User: What chemical problem does a binder face on the phage virion morphogenesis family protein from Pseudovibrio? I have a 67-residue minibinder to start from.

Target: MITLSLDSKGFIAAIEDVAGRVEDTATVHDIIGEVLLDETKERIREEKAPDGSSWPALHPVTLDNRRSKSGILRDTGELFRSIHKNSSAAKAEVGTNLNHPKVWVNQYGATIRPRRVPFLLIPYMGGKLAAKQITIPARPYIGIGRGDEELVKETLEGYLEGYLEE

Starting binder: QPVVVFFIPPDVDPDDPEAVEAAMERQAERLEAEGPDDEFDAALAADESAYALLDNPDDYEIEPLSR

Predicted structure:
């Protein structure tokens, strides 16, 4: 399980003044959650970490026409669909409760070693891939992204302007 | 160590660890002498294929990278 949990009092000083003007803290956290959820899903589609850097590519095996292609965290994936927001008067959360090691392995990376046999063996193209260990690099998807704070601020300002016009 | 993942051809018995190790050694020697080819390039795709191991995580030691 990986979640990003925030409250408006701990959210960056740049938006603190605007957030304090909205008396309904549940609405503030709902707006924060919506922005963060949308940006999280968009970065997954773009295969980028929250800091704006691109995820390590699946190594481009030089001749694609002899191998199946697949993507990590494609928009139809089980992990992508599991990413949800949950908000309350106390906080906004964006994350996943999917019970599978890929949740944390994608976020943090991992080294995989066999327990009781000398090699990892993975079916691949009619034969096997064999290794004493394999490293999956980190491809972070949960976190406060570049530009998220400004987008949250702009969204709260737009809400406040609409509320006052009523 | 330049190569850590090897393609084992289907004519090698995967249940015979000595045969697998010999195939890995032959591929490593060929790579040193001749450079990469299609069989070597398969090793570079290992991180995508490694996600399949995560479906049976109790079979492996899986340690997070230091962040």
């Amino acid at each position: 399980m990986i979640t990003l949990s925030l409250d408006s009092k701990g959210f960056i000083a740049a938006i603190e003044d605007v957030a304090g003007r909205v008396e309904d803290t549940a609405t503030v956290h709902d707006i924060i959650g919506e922005v963060l959820l949308d940006e999280t899903k968009e970065r997954i589609r773009e295969e980028k970490a929250p800091d704006g850097s691109s995820w390590p590519a699946l190594h481009p095996v030089t001749l694609d026409n002899r191998r199946s292609k697949s993507g990590i965290l494609r928009d139809t994936g089980e992990l992508f669909r599991s990413i949800h927001k949950n908000s309350s008067a106390a906080k906004a959360e964006v994350g996943t409760n999917l019970n599978h090691p890929k949740v944390w392995v994608n976020q943090y990376g991992a080294t995989i070693r066999p327990r009781r046999v000398p090699f990892l063996l993975i079916p691949y193209m009619g034969g096997k891939l064999a290794a004493k260990q394999i490293t999956i690099p980190a491809r972070p998807y949960i976190g406060i992204g570049r530009g998220d704070e400004e987008l949250v601020k702009e969204t709260l300002e737009g809400y406040l302007e609409g509320y006052l016009e009523e | 160590q330049p190569v850590v993942v090897f393609f084992i051809p289907p004519d090698v018995d995967p249940d015979d660890p000595e045969a697998v190790e010999a195939a890995m050694e032959r591929q490593a020697e060929r790579l040193e002498a001749e450079g990469p080819d299609d069989e070597f390039d398969a090793a570079l795709a290992a991180d995508e294929s490694a996600y399949a191991l995560l479906d049976n995580p109790d079979d492996y030691e899986i340690e997070p990278l230091s962040r």

Advisor: The site mixes greasy side chains, which favor burial, with charged groups and exposed strand edges, which need polar partners once water is displaced. The starting binder lays its second helix across the site and pairs a strand with each of two target strands. All structures and binding outcomes here are computed from modelled complexes, not measured. Each round is compared with the template, the best design so far.

User: Binder Asp41 only grazes target Arg67, while Leu54 rests against target Lys102 and Val105. What's the likely effect of D41L with L54Q?

Advisor: Likely a large loss in binding, so the template stays. The variant has no reliable pose from which to read contacts. Putting a polar amide against a valine is a plausible cost, but either substitution could be responsible.

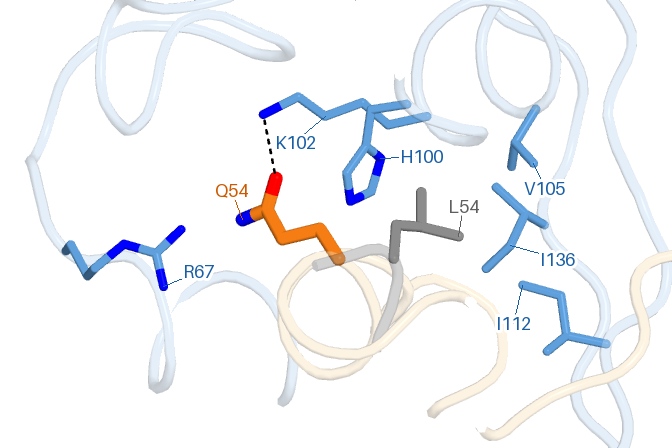
L54Q near target Lys102 and Val105, with the old side chain gray, the new one orange and target residues blue. Dashes in these pictures mark polar contacts in a single prediction; a bond that most other predictions lack is treated as absent in the text.

User: In the same helix, Ser49 skims target Ile122, Tyr124 and Leu129, and binder Ala52 has no steady partner. Predict the consequence of S49L with A52E for target engagement.

Advisor: Probably stronger engagement, and both enter the template. Leu49 settles against target Tyr124, while Glu52 only brushes the target. Added nonpolar burial may explain the gain, though binder Glu48 also picks up a salt bridge to target Arg139.

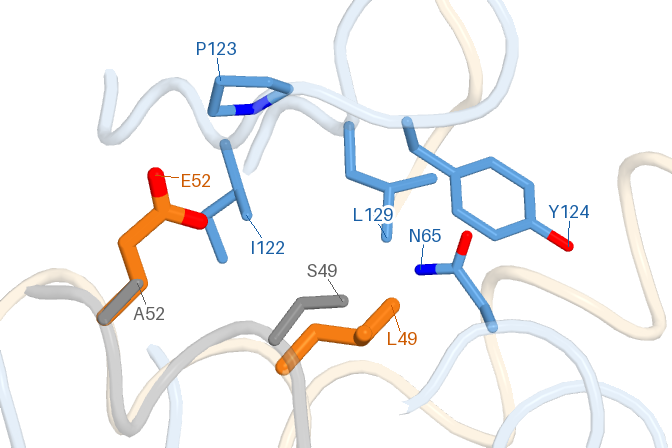
S49L and A52E beside target Ile122, Pro123 and Tyr124.

User: Phe6, in the first strand, pairs backbones with target Ala130. Helix residues Leu44 and Ala45 touch target His59 and Thr62, respectively. F6Y, L44R and A45I: keep or toss?

Advisor: Either. Predicted binding is about the same, so the template stands. Tyr6 keeps the pairing, Ile45 reaches target His59, Tyr124 and Leu129, and Arg44 makes only glancing contact. Gains and losses may cancel.

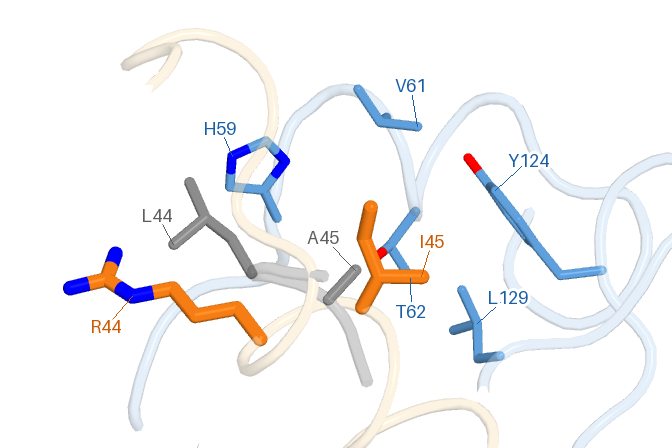
A45I and L44R among target His59, Thr62, Tyr124 and Leu129.

User: Loop residue Val3 has no steady partner, Leu44 touches target His59, and Asp47 meets target Pro137 and forms a salt bridge with Arg139. Would you keep a V3D, L44R, D47A variant or drop it?

Advisor: Keep it as the template; predicted binding improves. Asp3 hydrogen-bonds to target Gln133 and Thr135, Arg44 lies against target His59, and Ala47 meets target Ile134. Anchoring the loop may outweigh the lost salt bridge, though no substitution is isolated.

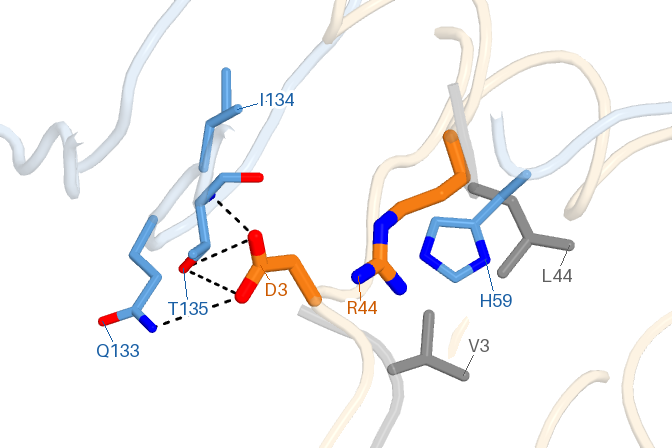
V3D and L44R with target His59, Gln133 and Thr135, the old binder overlaid on the new pose.

User: Phe6 still pairs with target Ala130. Glu48 touches target Leu58 and Ile136 and bridges to Arg139. Glu63, in the second strand, pairs with target Thr111 and bridges to Arg113. Does combining F6Y, E48D and E63S sacrifice binding strength?

Advisor: No, predicted strength improves, and all three carry forward. Both salt bridges go, but both backbone pairings survive. The shorter Asp48 hydrogen-bonds to target Thr62 and the His59 backbone, a fit that may be worth more than the charge pairs.

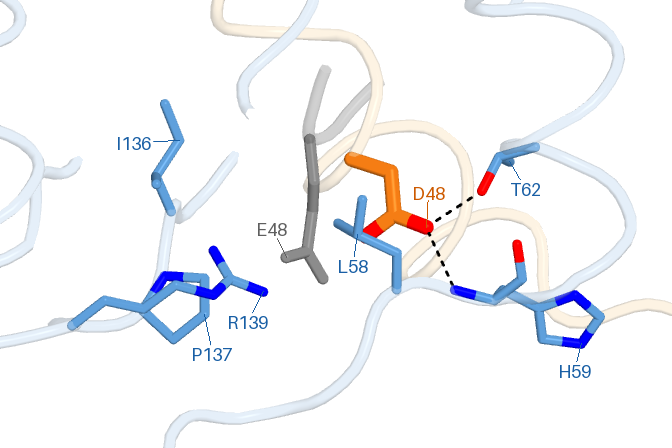
E48D among target Leu58, His59, Thr62 and Arg139.

User: Ile8 pairs with target Lys128 and nestles against it and Ala130. Leu49 contacts target Thr62, Arg66, Ile122 and Tyr124, while Glu52 remains peripheral. Would swapping the template for an I8L, L49I, E52Q variant improve our hit?

Advisor: No, a predicted setback. Leu8 keeps its backbone bond but loses packing against target Lys128, Ile49 retains only target Ile122, and Gln52 stays marginal. Leucine and isoleucine branch at different carbons, so shape probably matters beyond greasiness.

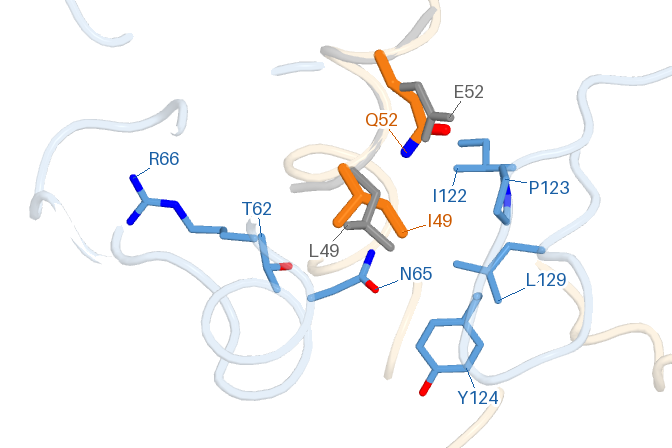
L49I and E52Q near target Thr62, Arg66, Ile122 and Tyr124.

User: Phe40 leans on target Tyr124, Glu52 skims target Ile122, and Ser63 pairs with target Thr111. What's the likely effect of F40Y, E52V and S63E?

Advisor: Likely no real change, so none is adopted. Tyr40 has no steady contact, Val52 stays peripheral, and Glu63 keeps the backbone bond. These side chains seem to contribute little.

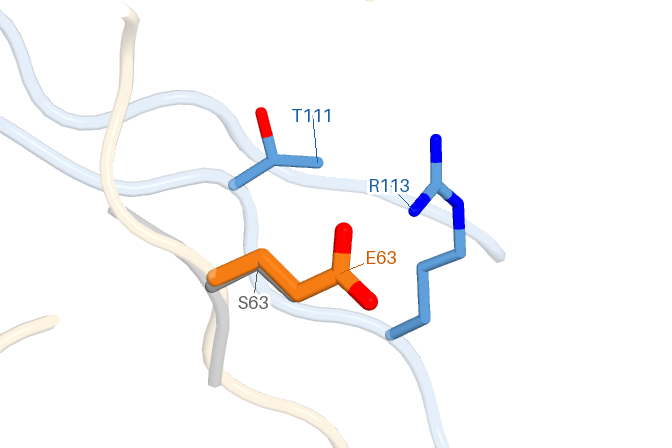
S63E beside target Thr111 and Arg113.

User: Loop residue Val4 grazes target Ala130 and Ala131, and Ala45 scarcely reaches target Thr62 and Leu129. Predict the consequence of V4E with A45I.

Advisor: Probably stronger engagement, making this the template. Glu4 stays at the margin, near target Lys132, while Ile45 spans target His59, Thr62, Tyr124 and Leu129. Filling that space plausibly helps, but A45I also appears in an earlier neutral round, so the changed surroundings or Glu4 may matter.

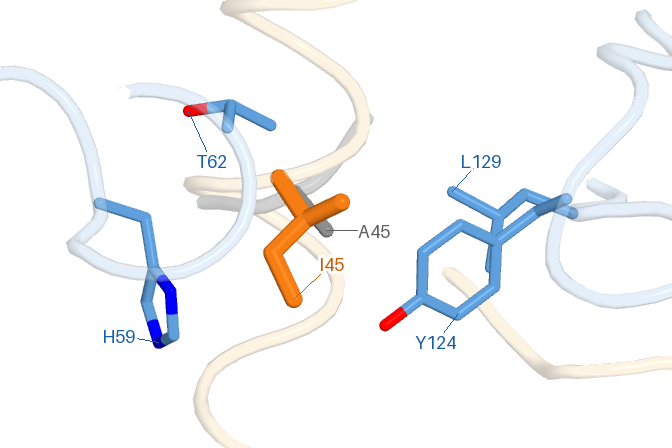
A45I among target His59, Thr62, Tyr124 and Leu129.

User: Asp41 now brushes target His59, and Asp55, late in the helix, hydrogen-bonds to target His100. D41E with D55F: keep or toss?

Advisor: Toss; predicted binding worsens sharply. Glu41 touches target Val61, Phe55 hardly reaches target His100, and binder Arg44 loses its hold on target Leu58 and His59. Phenylalanine cannot replace the carboxylate's hydrogen bond, which may account for much of the loss.

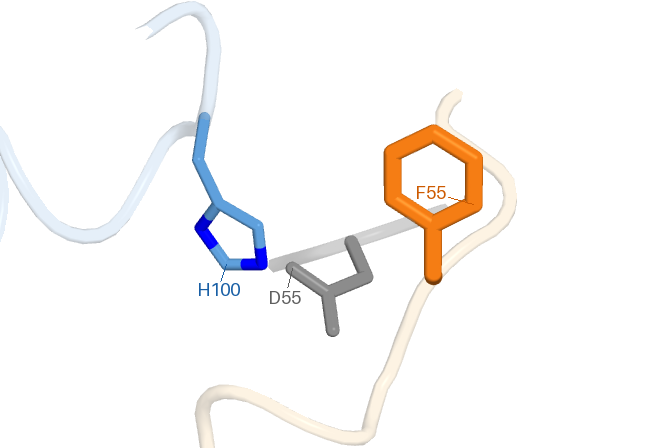
D55F beside target His100, the old binder overlaid on the new pose.

User: Glu4 skims target Ala130 through Lys132, and helix residue Ala50 sits against target Ile136. Would you keep an E4I, A50I variant or drop it?

Advisor: Drop it; binding is expected to suffer. Ile4 stays marginal, while Ile50 contacts target Ile112, Leu120, Ile122, Ile134 and Ile136. That looks attractive, but binder Asp55 loses its bond to target His100, suggesting the extra bulk disturbs how the helix sits.

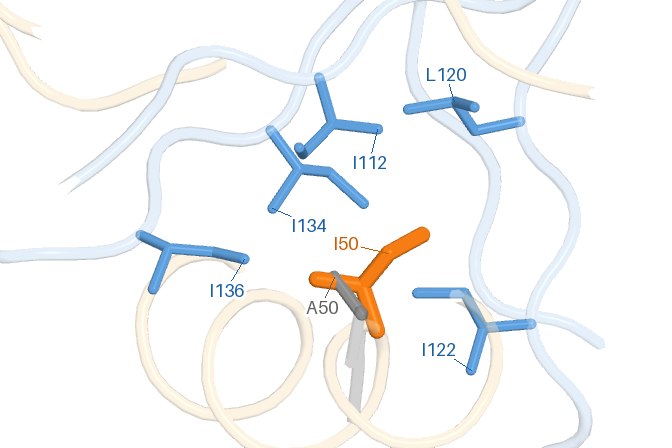
A50I among target Ile112, Leu120, Ile122, Ile134 and Ile136.

User: Tyr51 lies against target Lys102, Asn106 and Ile136, hydrogen-bonding to Asn106. Ser63 pairs with target Thr111. Does Y51E with S63E sacrifice binding strength?

Advisor: No, predicted strength is preserved, and the template stays. Glu51 keeps only target Lys102, while Glu63 adds a salt bridge to target Arg113. Either the ring is dispensable or the new charges compensate.

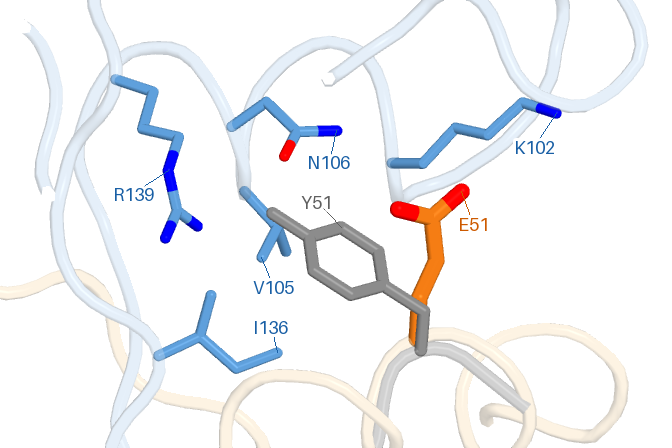
Y51E near target Lys102, Asn106 and Ile136.

User: Ala50 touches target Ile136, and Leu53, one turn along, touches target Ile112 and Ile122. Would swapping the template for an A50G, L53R variant improve our hit?

Advisor: No, a large predicted setback. Gly50 makes little contact, and Arg53 bonds to the backbone of target Pro123 but sits near target Arg67, another positive charge. Lost hydrophobic packing, repulsion and glycine's tendency to loosen helices could all contribute.

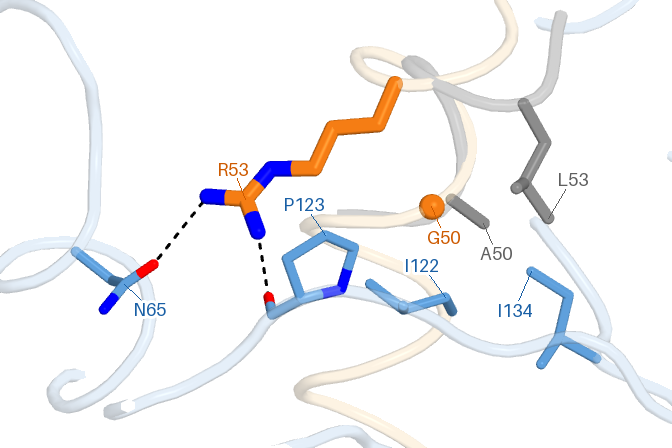
L53R and A50G near target Ile122, Pro123 and Ile134, the old binder overlaid on the new pose.

User: Asp41 grazes target His59, Tyr51 bonds to target Asn106, and strand residue Glu61 pairs with target Arg113. What's the likely effect of D41E, Y51F and E61L?

Advisor: Likely no real change, so the template holds. Glu41 hydrogen-bonds to target His59, Phe51 keeps the ring packing without the hydroxyl's bond, and Leu61 keeps its pairing while touching target Arg115. Tolerance of D41E here points toward D55F as the cause of that pair's loss.

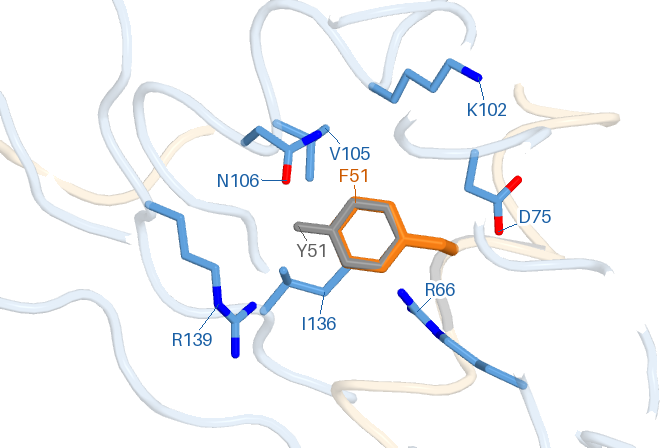
Y51F among target Lys102, Val105, Asn106 and Ile136.

User: Loop residue Pro14 touches target Lys128, and Asp48 bonds to target His59 and Thr62. Leu65 pairs with target Gly109 and contacts Ala110 and Thr135. Predict the consequence of P14Y, D48T and L65T.

Advisor: Probably weaker engagement, so none carries forward. Tyr14 bonds to the backbone of target Lys128, Thr48 turns to target Arg139, and Thr65 trades some packing for a bond to target Ala110. The pose shifts, and binder Ile8 and Pro10 lose packing. The new bonds apparently cannot repay the lost contacts, though the blame cannot be divided.

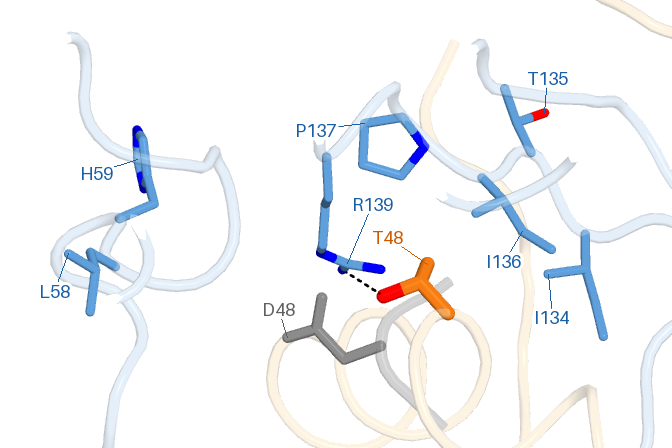
D48T near target His59, Ile136, Pro137 and Arg139.

User: Ala47 skims target Ile134 through Pro137, and Glu52 brushes target Ile122. A47S with E52A: keep or toss?

Advisor: Either. Modelled binding is essentially unaffected, and the template remains. Ser47 bonds to the backbone of target Thr135, while Ala52 has no steady partner. The new bond may merely replace one with water.

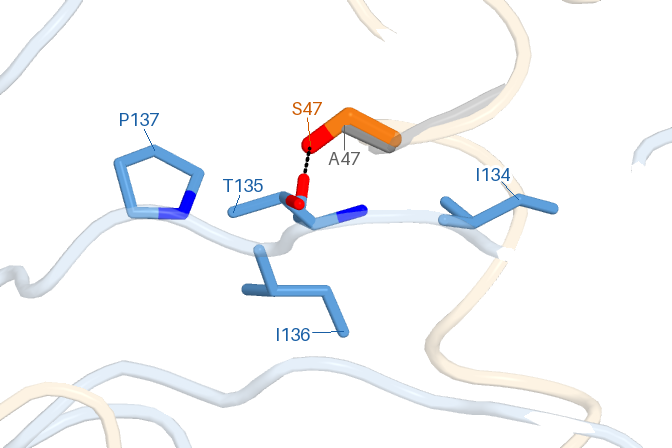
A47S beside target Ile134, Thr135, Ile136 and Pro137.

User: Leu49 rests on target Thr62 and Ile122, which Glu52 only skirts. Would you keep an L49Y, E52D variant or drop it?

Advisor: Either way; predicted binding doesn't shift, nor does the template. Tyr49 keeps both contacts and adds target Tyr124, while Asp52 has no steady contact. Position 49 seems to have room for a ring without needing one.

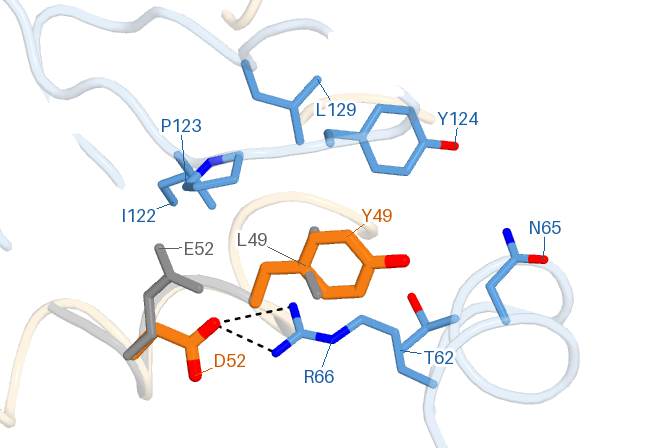
L49Y and E52D near target Thr62, Ile122 and Tyr124.

User: Val20, in the first helix, touches target Phe119, and Leu54 lies on target Lys102 and Val105. Does V20F with L54H sacrifice binding strength?

Advisor: Yes, predicted strength falls steeply, so the template stays. Phe20 keeps its partner and adds target Ala130, but His54 leaves target Val105, and binder Ala50 and Tyr51 lose contacts too. Both variants with a polar residue at 54 fare far worse, which implicates the leucine, although each carries a second substitution.

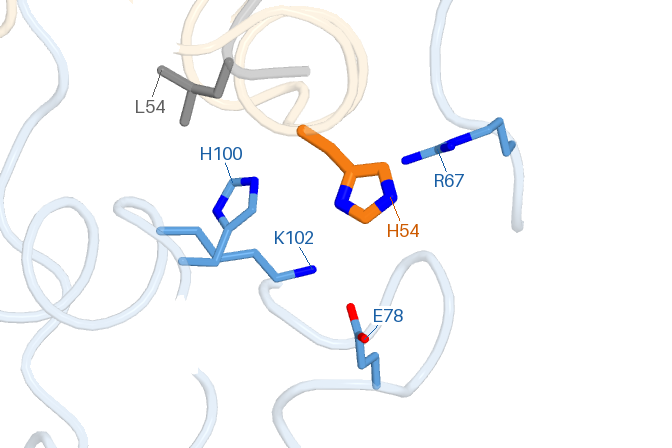
L54H near target Glu78, His100 and Lys102, the old binder overlaid on the new pose.

User: Which design comes out best overall?

Advisor: The one carrying V3D, V4E, F6Y, L44R, A45I, D47A, E48D, S49L, A52E and E63S. It is predicted to bind far better than the start, with a confidently modelled interface.

Final binder: QPDEVYFIPPDVDPDDPEAVEAAMERQAERLEAEGPDDEFDAARIAADLAYELLDNPDDYEISPLSR

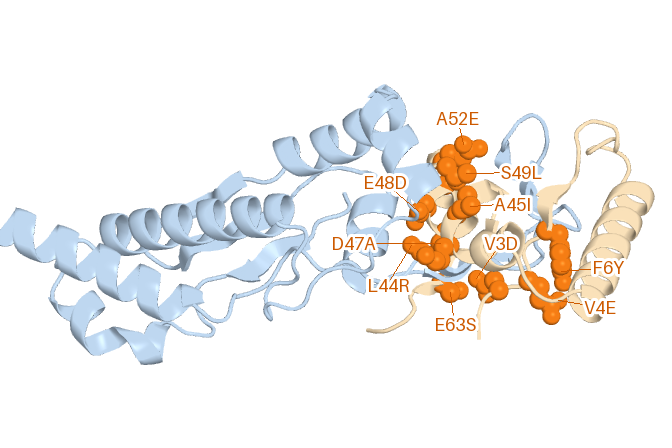
The whole final complex, with the target pale blue, the binder pale orange and side chains that differ from the start as orange spheres.

User: What does this target want from a binder?

Advisor: The predictions favor a helix with a closely fitted nonpolar face: leucines at binder positions 53 and 54, a small alanine at 50, isoleucine at 45, and leucine or tyrosine at 49. Around it, they favor aspartates as hydrogen-bonding anchors: Asp3 to target Gln133 and Thr135, Asp48 to target His59 and Thr62, and Asp55 to target His100. Two strands add backbone pairing, with latitude in the side chains at 61 and 63, and helix positions 51 and 52 also tolerate change.

Because the substitutions come in groups, these preferences are inferences. The predictions argue against polar or charged residues at 53 and 54, glycine or extra bulk at 50, and giving up the aspartate anchors, even when contacts appear elsewhere.